# Mutating a minibinder against a DUF1572 protein

The binder covered a mostly helical surface of a DUF1572 domain-containing protein from Paenibacillaceae. Two helices of the 78-residue minibinder lay on hydrophobic and polar side chains, while an acidic loop between them reached a basic patch.

Target sequence: MTSTLFTTYQSAVKTRLEEMKRTAEAAIGQLEDSALAWAPEPGSNSITVIVKHMSGNMISRWTEPFTTDGEKPDRNRDAEFIHEELDRAALLDRWEHGWSLFLGQIAALREEQLLTEITIKGRSVTVIEAIEKSLYHNAYHIGQIIYIAKQYRKDQWVSLS

Starting binder: HDDDSAEDMEERMMRVQQAAMDIAMQNPDFDPDDDDDEDGAGFLVAMAVMMIMHLALQNGGKITDDGVDQVMRALAAN

Structure prediction before any mutation:
Amino acid sequence: MTSTLFTTYQSAVKTRLEEMKRTAEAAIGQLEDSALAWAPEPGSNSITVIVKHMSGNMISRWTEPFTTDGEKPDRNRDAEFIHEELDRAALLDRWEHGWSLFLGQIAALREEQLLTEITIKGRSVTVIEAIEKSLYHNAYHIGQIIYIAKQYRKDQWVSLS
Amino acid sequence: HDDDSAEDMEERMMRVQQAAMDIAMQNPDFDPDDDDDEDGAGFLVAMAVMMIMHLALQNGGKITDDGVDQVMRALAAN
Repeated sequence: MTSTLFTTYQSAVKTRLEEMKRTAEAAIGQLEDSALAWAPEPGSNSITVIVKHMSGNMISRWTEPFTTDGEKPDRNRDAEFIHEELDRAALLDRWEHGWSLFLGQIAALREEQLLTEITIKGRSVTVIEAIEKSLYHNAYHIGQIIYIAKQYRKDQWVSLS
Repeated sequence: HDDDSAEDMEERMMRVQQAAMDIAMQNPDFDPDDDDDEDGAGFLVAMAVMMIMHLALQNGGKITDDGVDQVMRALAAN
């Protein structure tokens, strides 16, 4: 029997994830394709880089999290930060893959799993800590996406709130 | 709905999570990409969530505004 407090938490996480995803997509939706590869300064990350990084992180953490390390050996994190020209459809496919895995794991989560330990980079963390770290990671980088999008759009930016 | 609805409890949980996250975002020692940070943002927010759930268990399973205020005060004290 699943407690009301657990289902409240599960629902809160789902709601926050969906709101974050929608907000980022609204920001990206104001941009033409060439803006996705734009970096504000030399050495800064573009939206393309940030989306690759967020997607790689989510895919790594939320693929088989209870039976494999959350940092997958086949993840090429350094390649996520290399500038490249990806078409919008390819970039958004990666985006959707990462979010689908994370949201899918939240939906499948059982109450008894919340305080169990999983492994990330050889260290034990509770599932709730892993969830909240992934939420923080996404929120942080979505803030960067919005900032870059606003900087690119300047006076043509449409408020998301 | 009244203050005890599932929607009200969800909103209160989200307020607790967001408050802890805001504190983590303002702390220069927290790095979202530092996987070795044992006391990082994930830990802070998880502790805030466990605190509000503990208070709710002491109050008939209800996440109340008073419970949220108690967690907010605990977060501010650190």

Nothing was measured at the bench; all structures and outcomes came from computational prediction. Each mutant was compared with the parent sequence, meaning the best design so far. Mutated residues belong to the binder, and the partners they touch belong to the target.

## 1. A41I, G42W and M50F

In the second helix, A41 rested on target Y136, G42 grazed E129, E132 and K133, and M50 touched I128. Carrying A41I, G42W and M50F, the modelled complex appeared far less stable than the parent's.

W42 reached E132, K133 and Y136, and F50 added L115, but I41 lost Y136 and binder A24 and M25 lost contacts. The added bulk may have pried the first helix away.

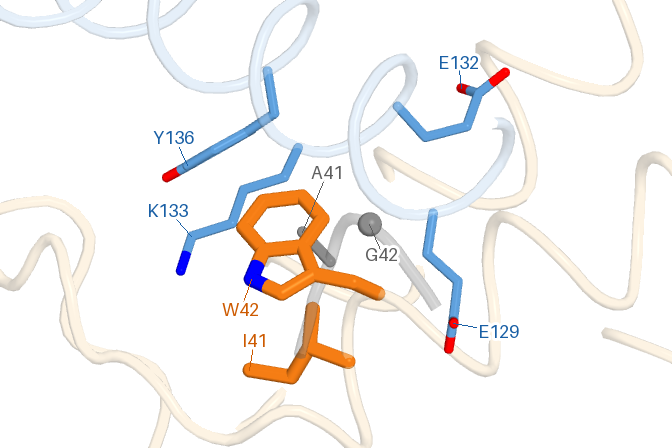
G42W and A41I beside target E129, E132, K133 and Y136, with old side chains gray, new ones orange and target residues blue. Throughout, dashed lines are the polar contacts of just the one model drawn; the text goes by what most predictions agree on, which may be fewer bonds.

## 2. D39N and V45M

Loop residue D39 had no steady partner, and V45 in the second helix touched target E132. The D39N/V45M mutant was predicted to engage the target more strongly than the parent did.

N39 only brushed K133, while M45 kept E132 and added Y136. Binder D37 gained a salt bridge to target R61. Methionine's flexible reach may have helped, though neither mutation was tested alone. This mutant became the parent sequence.

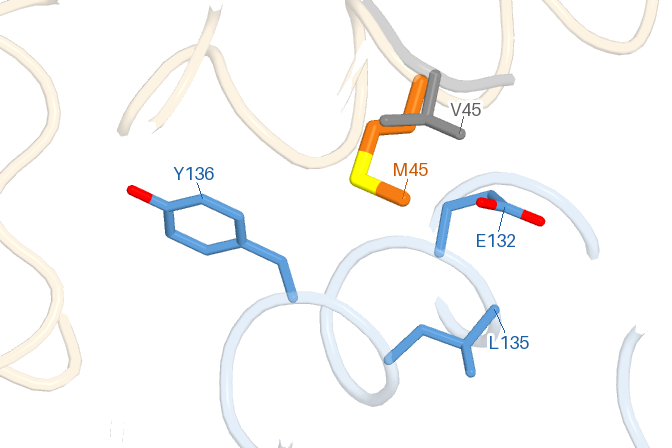
V45M with target E132, L135 and Y136.

## 3. E10H, M25W and A41F

In the first helix, E10 hydrogen-bonded to target S11 and T15, and M25 lay across Y136, A139 and Y140; A41 touched Y136. Together, E10H, M25W and A41F hurt predicted binding badly.

H10 lost the T15 hydrogen bond, W25 kept only Y140, and F41 stayed on Y136. Rigid tryptophan perhaps followed this surface less well than methionine.

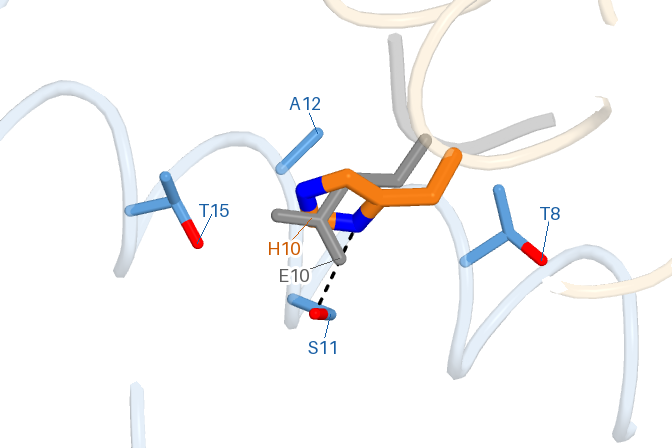
E10H with target T8, S11, A12 and T15.

## 4. Q18W, P32I and G42Y

Q18 hydrogen-bonded to target R16, loop residue P32 sat against Y136 and Y140, and G42 skimmed the surface. Predicted binding strength for Q18W/P32I/G42Y was far lower than for the parent.

No reliable placement emerged, so new contacts could not be read. Lost loop rigidity or crowding at position 42 might have contributed.

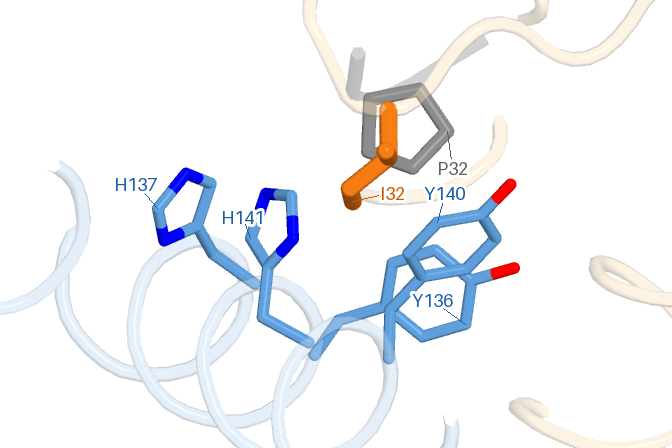
P32I with target Y136, H137, Y140 and H141.

## 5. P32M, A56L and G61M

P32 touched the target's Y136 and Y140, while A56 rested on L5 and binder G61 grazed it. With P32M, A56L and G61M, the computed complex looked much less stable than the parent's.

Its arrangement was uncertain. Proline and glycine both shape loops, so replacing them may have disturbed the backbone.

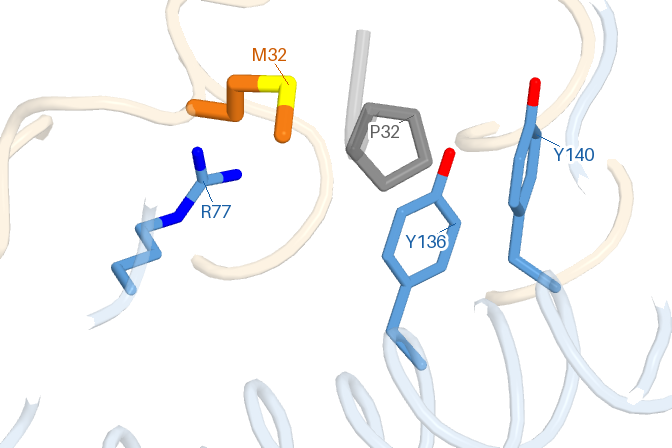
P32M, overlaid on the parent's pose, with target R77, Y136 and Y140.

## 6. Q17E, P32E and E38W

Q17 hydrogen-bonded to target E132, P32 met the tyrosines, and loop residue E38 formed a salt bridge with R123. The Q17E/P32E/E38W mutant was modelled as engaging the target far more weakly than the parent.

The model settled on no trustworthy position. Plausibly, E17 repelled E132, while W38 had no charge to offer R123.

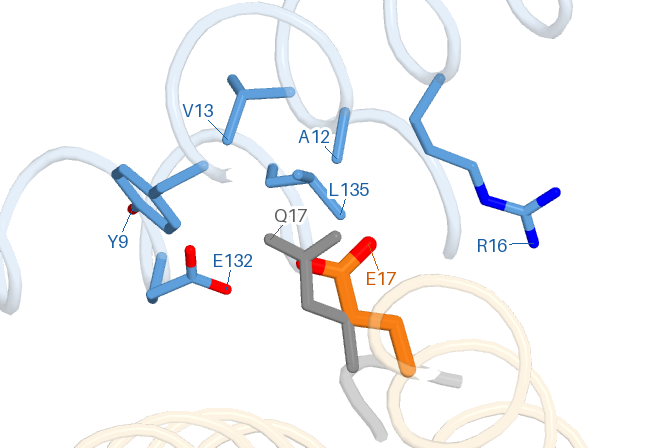
Q17E with target Y9, A12, V13, R16, E132 and L135.

## 7. D31W and L57F

Loop residue D31 lightly touched target Y140, and L57 in the second helix leaned on L5. When evaluated, D31W and L57F sharply reduced predicted binding.

The binder could not be placed with confidence, and the modest original contacts did not explain the loss.

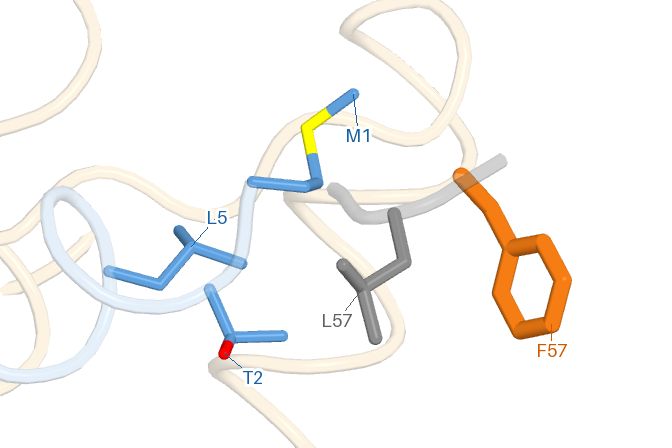
L57F, overlaid on the parent's pose, with target M1, T2 and L5.

## 8. D33Q, D35S and G42K

D33's backbone hydrogen-bonded to target R77, D35 formed salt bridges with R75 and R77, and G42 lay near K133. Expected binding strength for D33Q/D35S/G42K fell far below the parent's.

No dependable pose was found. Removing acids and adding lysine probably weakened attraction to the basic patch.

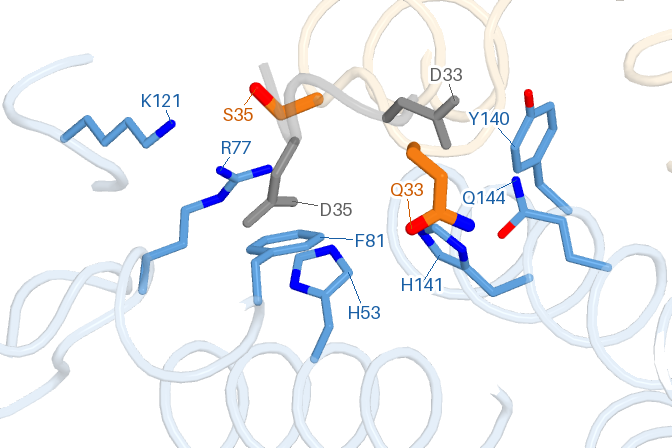
D35S and D33Q, overlaid on the parent's pose, with target H53, R77, K121, Y140 and H141.

## 9. E10M, D33R and G61V

E10 bonded to target S11 and T15, D33 met R77, and binder G61 grazed L5. Carrying E10M, D33R and G61V, the predicted complex appeared far less stable than the parent's.

Its geometry remained unresolved. Arginine at 33 would have brought positive charge close to target R77, one possible cause.

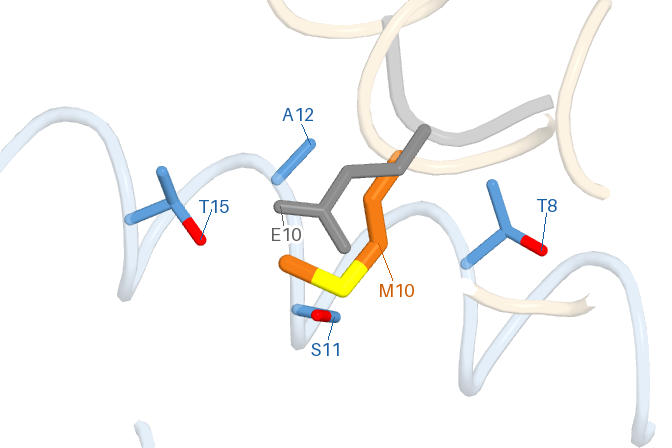
E10M, overlaid on the parent's pose, with target T8, S11, A12 and T15.

## 10. Q18Y, M25W and G60Y

Q18 bonded to target R16, M25 covered Y136, A139 and Y140, and loop residue G60 had no stable partner. The Q18Y/M25W/G60Y mutant was predicted to bind much less strongly than the parent.

No credible arrangement resulted. M25W had also featured in mutant 3, suggesting a poor fit without isolating it.

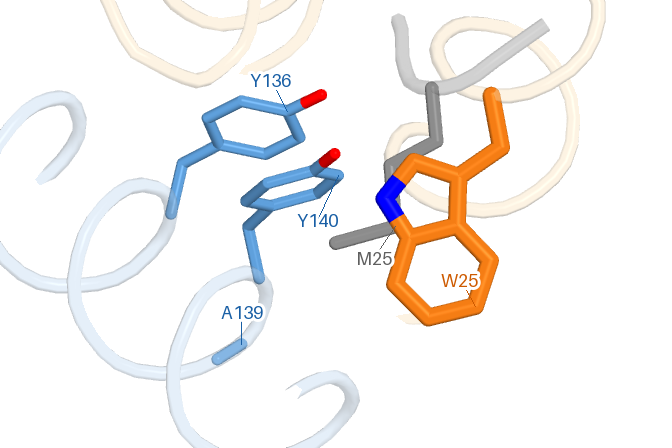
M25W with target Y136, A139 and Y140.

## 11. D37W and G42D

Loop residue D37 paired with target R61 and bonded through its backbone to K133; G42 skirted E129 and E132. D37W and G42D together greatly harmed computed binding.

The binder's position was uncertain. Aspartate at 42 may have repelled the glutamates, but aromatic and basic replacements had also accompanied losses, hinting at too little room.

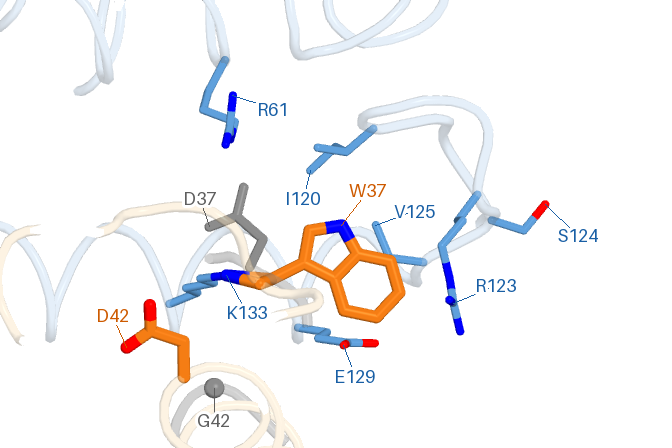
D37W and G42D with target R61, R123, E129 and K133.

## 12. M13F and V49H

M13 in the first helix touched target Y9 and A12, and V49 in the second touched Y9 and I128. Modelled binding for M13F/V49H seemed far weaker than for the parent.

F13 added T8, but H49 lost I128, and binder Q17 lost its bond to E132. Polar histidine probably suited this hydrophobic spot poorly.

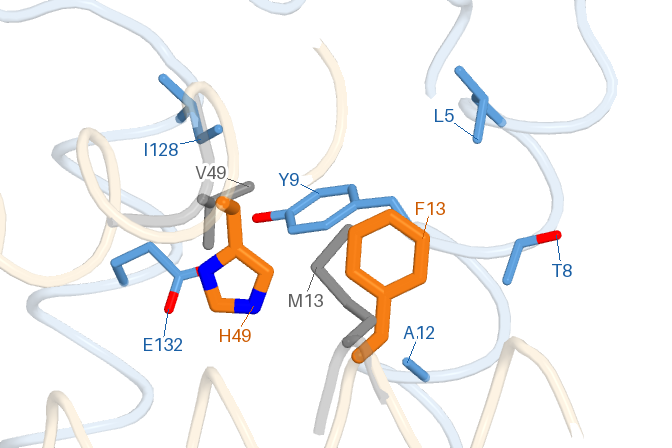
M13F and V49H with target T8, Y9, A12, I128 and E132.

## 13. E38Y and V49E

E38 paired with target R123, and V49 nestled against Y9 and I128. With E38Y and V49E, the modelled complex looked much less stable than the parent's.

No convincing pose formed. Losing a salt bridge and putting charge into a hydrophobic contact were both plausible costs.

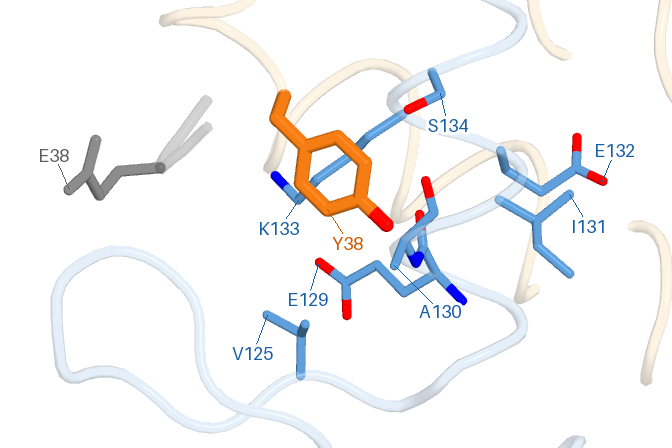
E38Y, overlaid on the parent's pose, with target V125, E129, E132 and K133.

## 14. Q17Y, Q18I and P32F

Q17 and Q18 hydrogen-bonded to target E132 and R16, respectively, and P32 touched Y136 and Y140. The Q17Y/Q18I/P32F mutant was expected to engage the target far less strongly than the parent.

Y17 kept its bond and added L135, and F32 retained both tyrosines. However, I18 lost R16, and binder M14, M21 and M25 each shed contact, suggesting that the first helix had shifted.

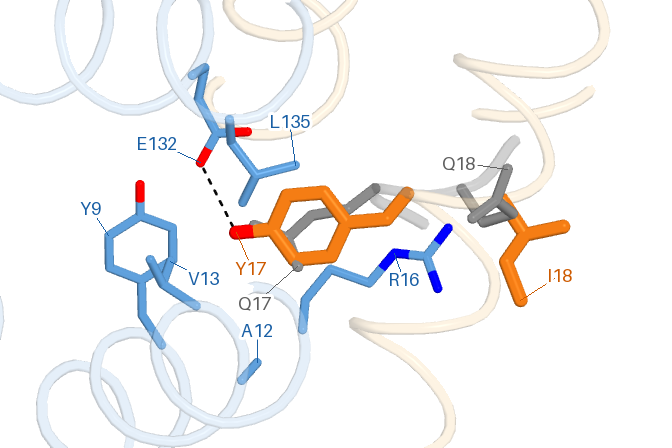
Q17Y and Q18I with target R16, E132 and L135.

## 15. E10V, M14Q and F43R

E10 bonded to target S11 and T15, M14 touched A12, T15 and R16, and F43 in the second helix lay against E129. The combination of E10V, M14Q and F43R helped predicted binding.

V10 fitted against T8, S11 and A12, Q14 hydrogen-bonded to A12's backbone, and R43 formed a salt bridge with E129. Binder D33 and D36 gained bonds to target H141 and R123, although D37 lost R61 and M45 lost Y136. Arginine probably complemented the glutamate better than phenylalanine, but credit could not be divided. This mutant became the parent sequence.

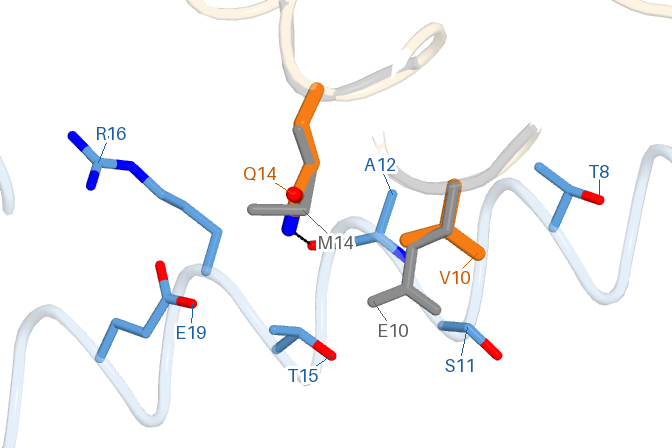
E10V and M14Q with target T8, S11, A12, T15 and R16.

## 16. M9Q and A24M

In the first helix, binder M9 touched target T4, and A24 touched Y136. Predicted binding strength for M9Q/A24M seemed about level with the parent's.

Q9 merely grazed T8, and M24 stayed on Y136. Gains and losses elsewhere may have cancelled, and the parent was kept.

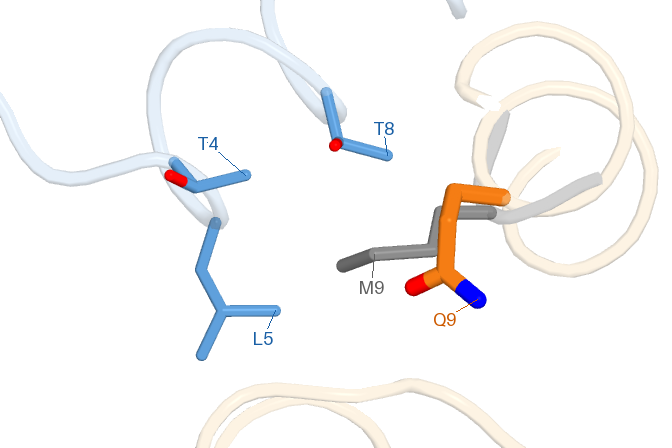
M9Q with target T4, L5 and T8.

## 17. D37H and M47E

Neither D37 in the loop nor M47 in the second helix now had a steady target partner. Carrying D37H and M47E, the computed complex appeared about as stable as the parent's.

Neither new residue found a partner, probably explaining the tolerance. The parent was retained.

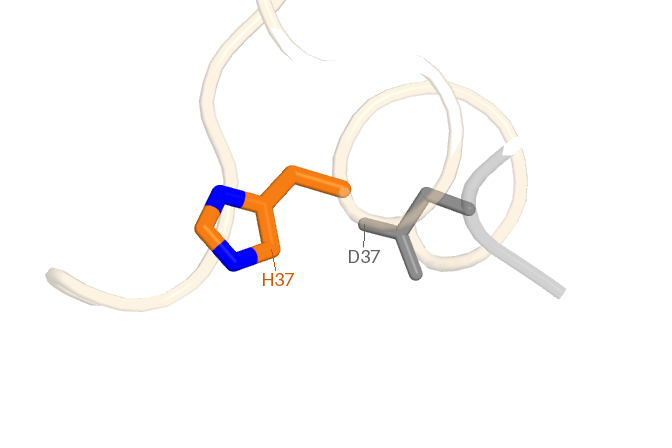
D37H, with the parent overlaid on the new pose and no target residue close enough to draw.

## What the predictions favored

The best design was mutant 15, carrying E10V, M14Q, D39N, F43R and V45M. Its interface was modelled confidently, with predicted binding far better than at the start.

Final binder: HDDDSAEDMVERMQRVQQAAMDIAMQNPDFDPDDDDDENGAGRLMAMAVMMIMHLALQNGGKITDDGVDQVMRALAAN

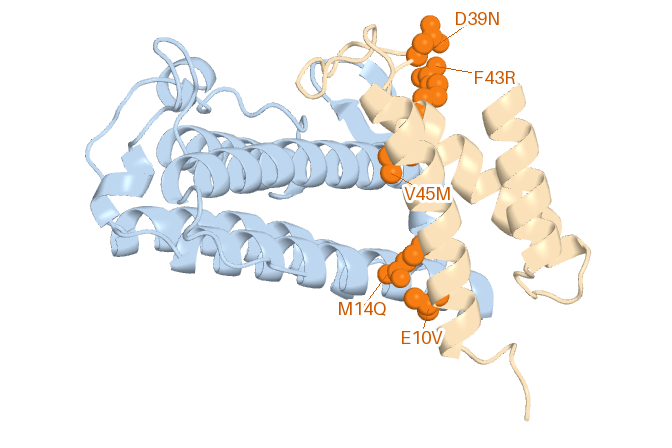
The final complex, with the target pale blue, the binder pale orange and mutated side chains as orange spheres.

Because mutations came in groups, preferences at single positions remained inferences. The predictions favored hydrophobic binder residues along the target's helices: M21, M25 and P32 around Y136 and Y140, V49 against Y9 and I128, V10 against A12, flexible M45 on E132, and A56, L57 and I63 around L5.

They also favored matched polar partners. Binder D33, D35, D36 and E38 served target R77, R61 and R123, and R43 paired with E129. Glutamines 14, 17 and 18 hydrogen-bonded to target A12, E132 and R16, respectively.

The predictions argued against replacing binder G42 or P32, adding bulk at 25 or 41, making 49 polar, or removing the acids at 33, 35 and 38.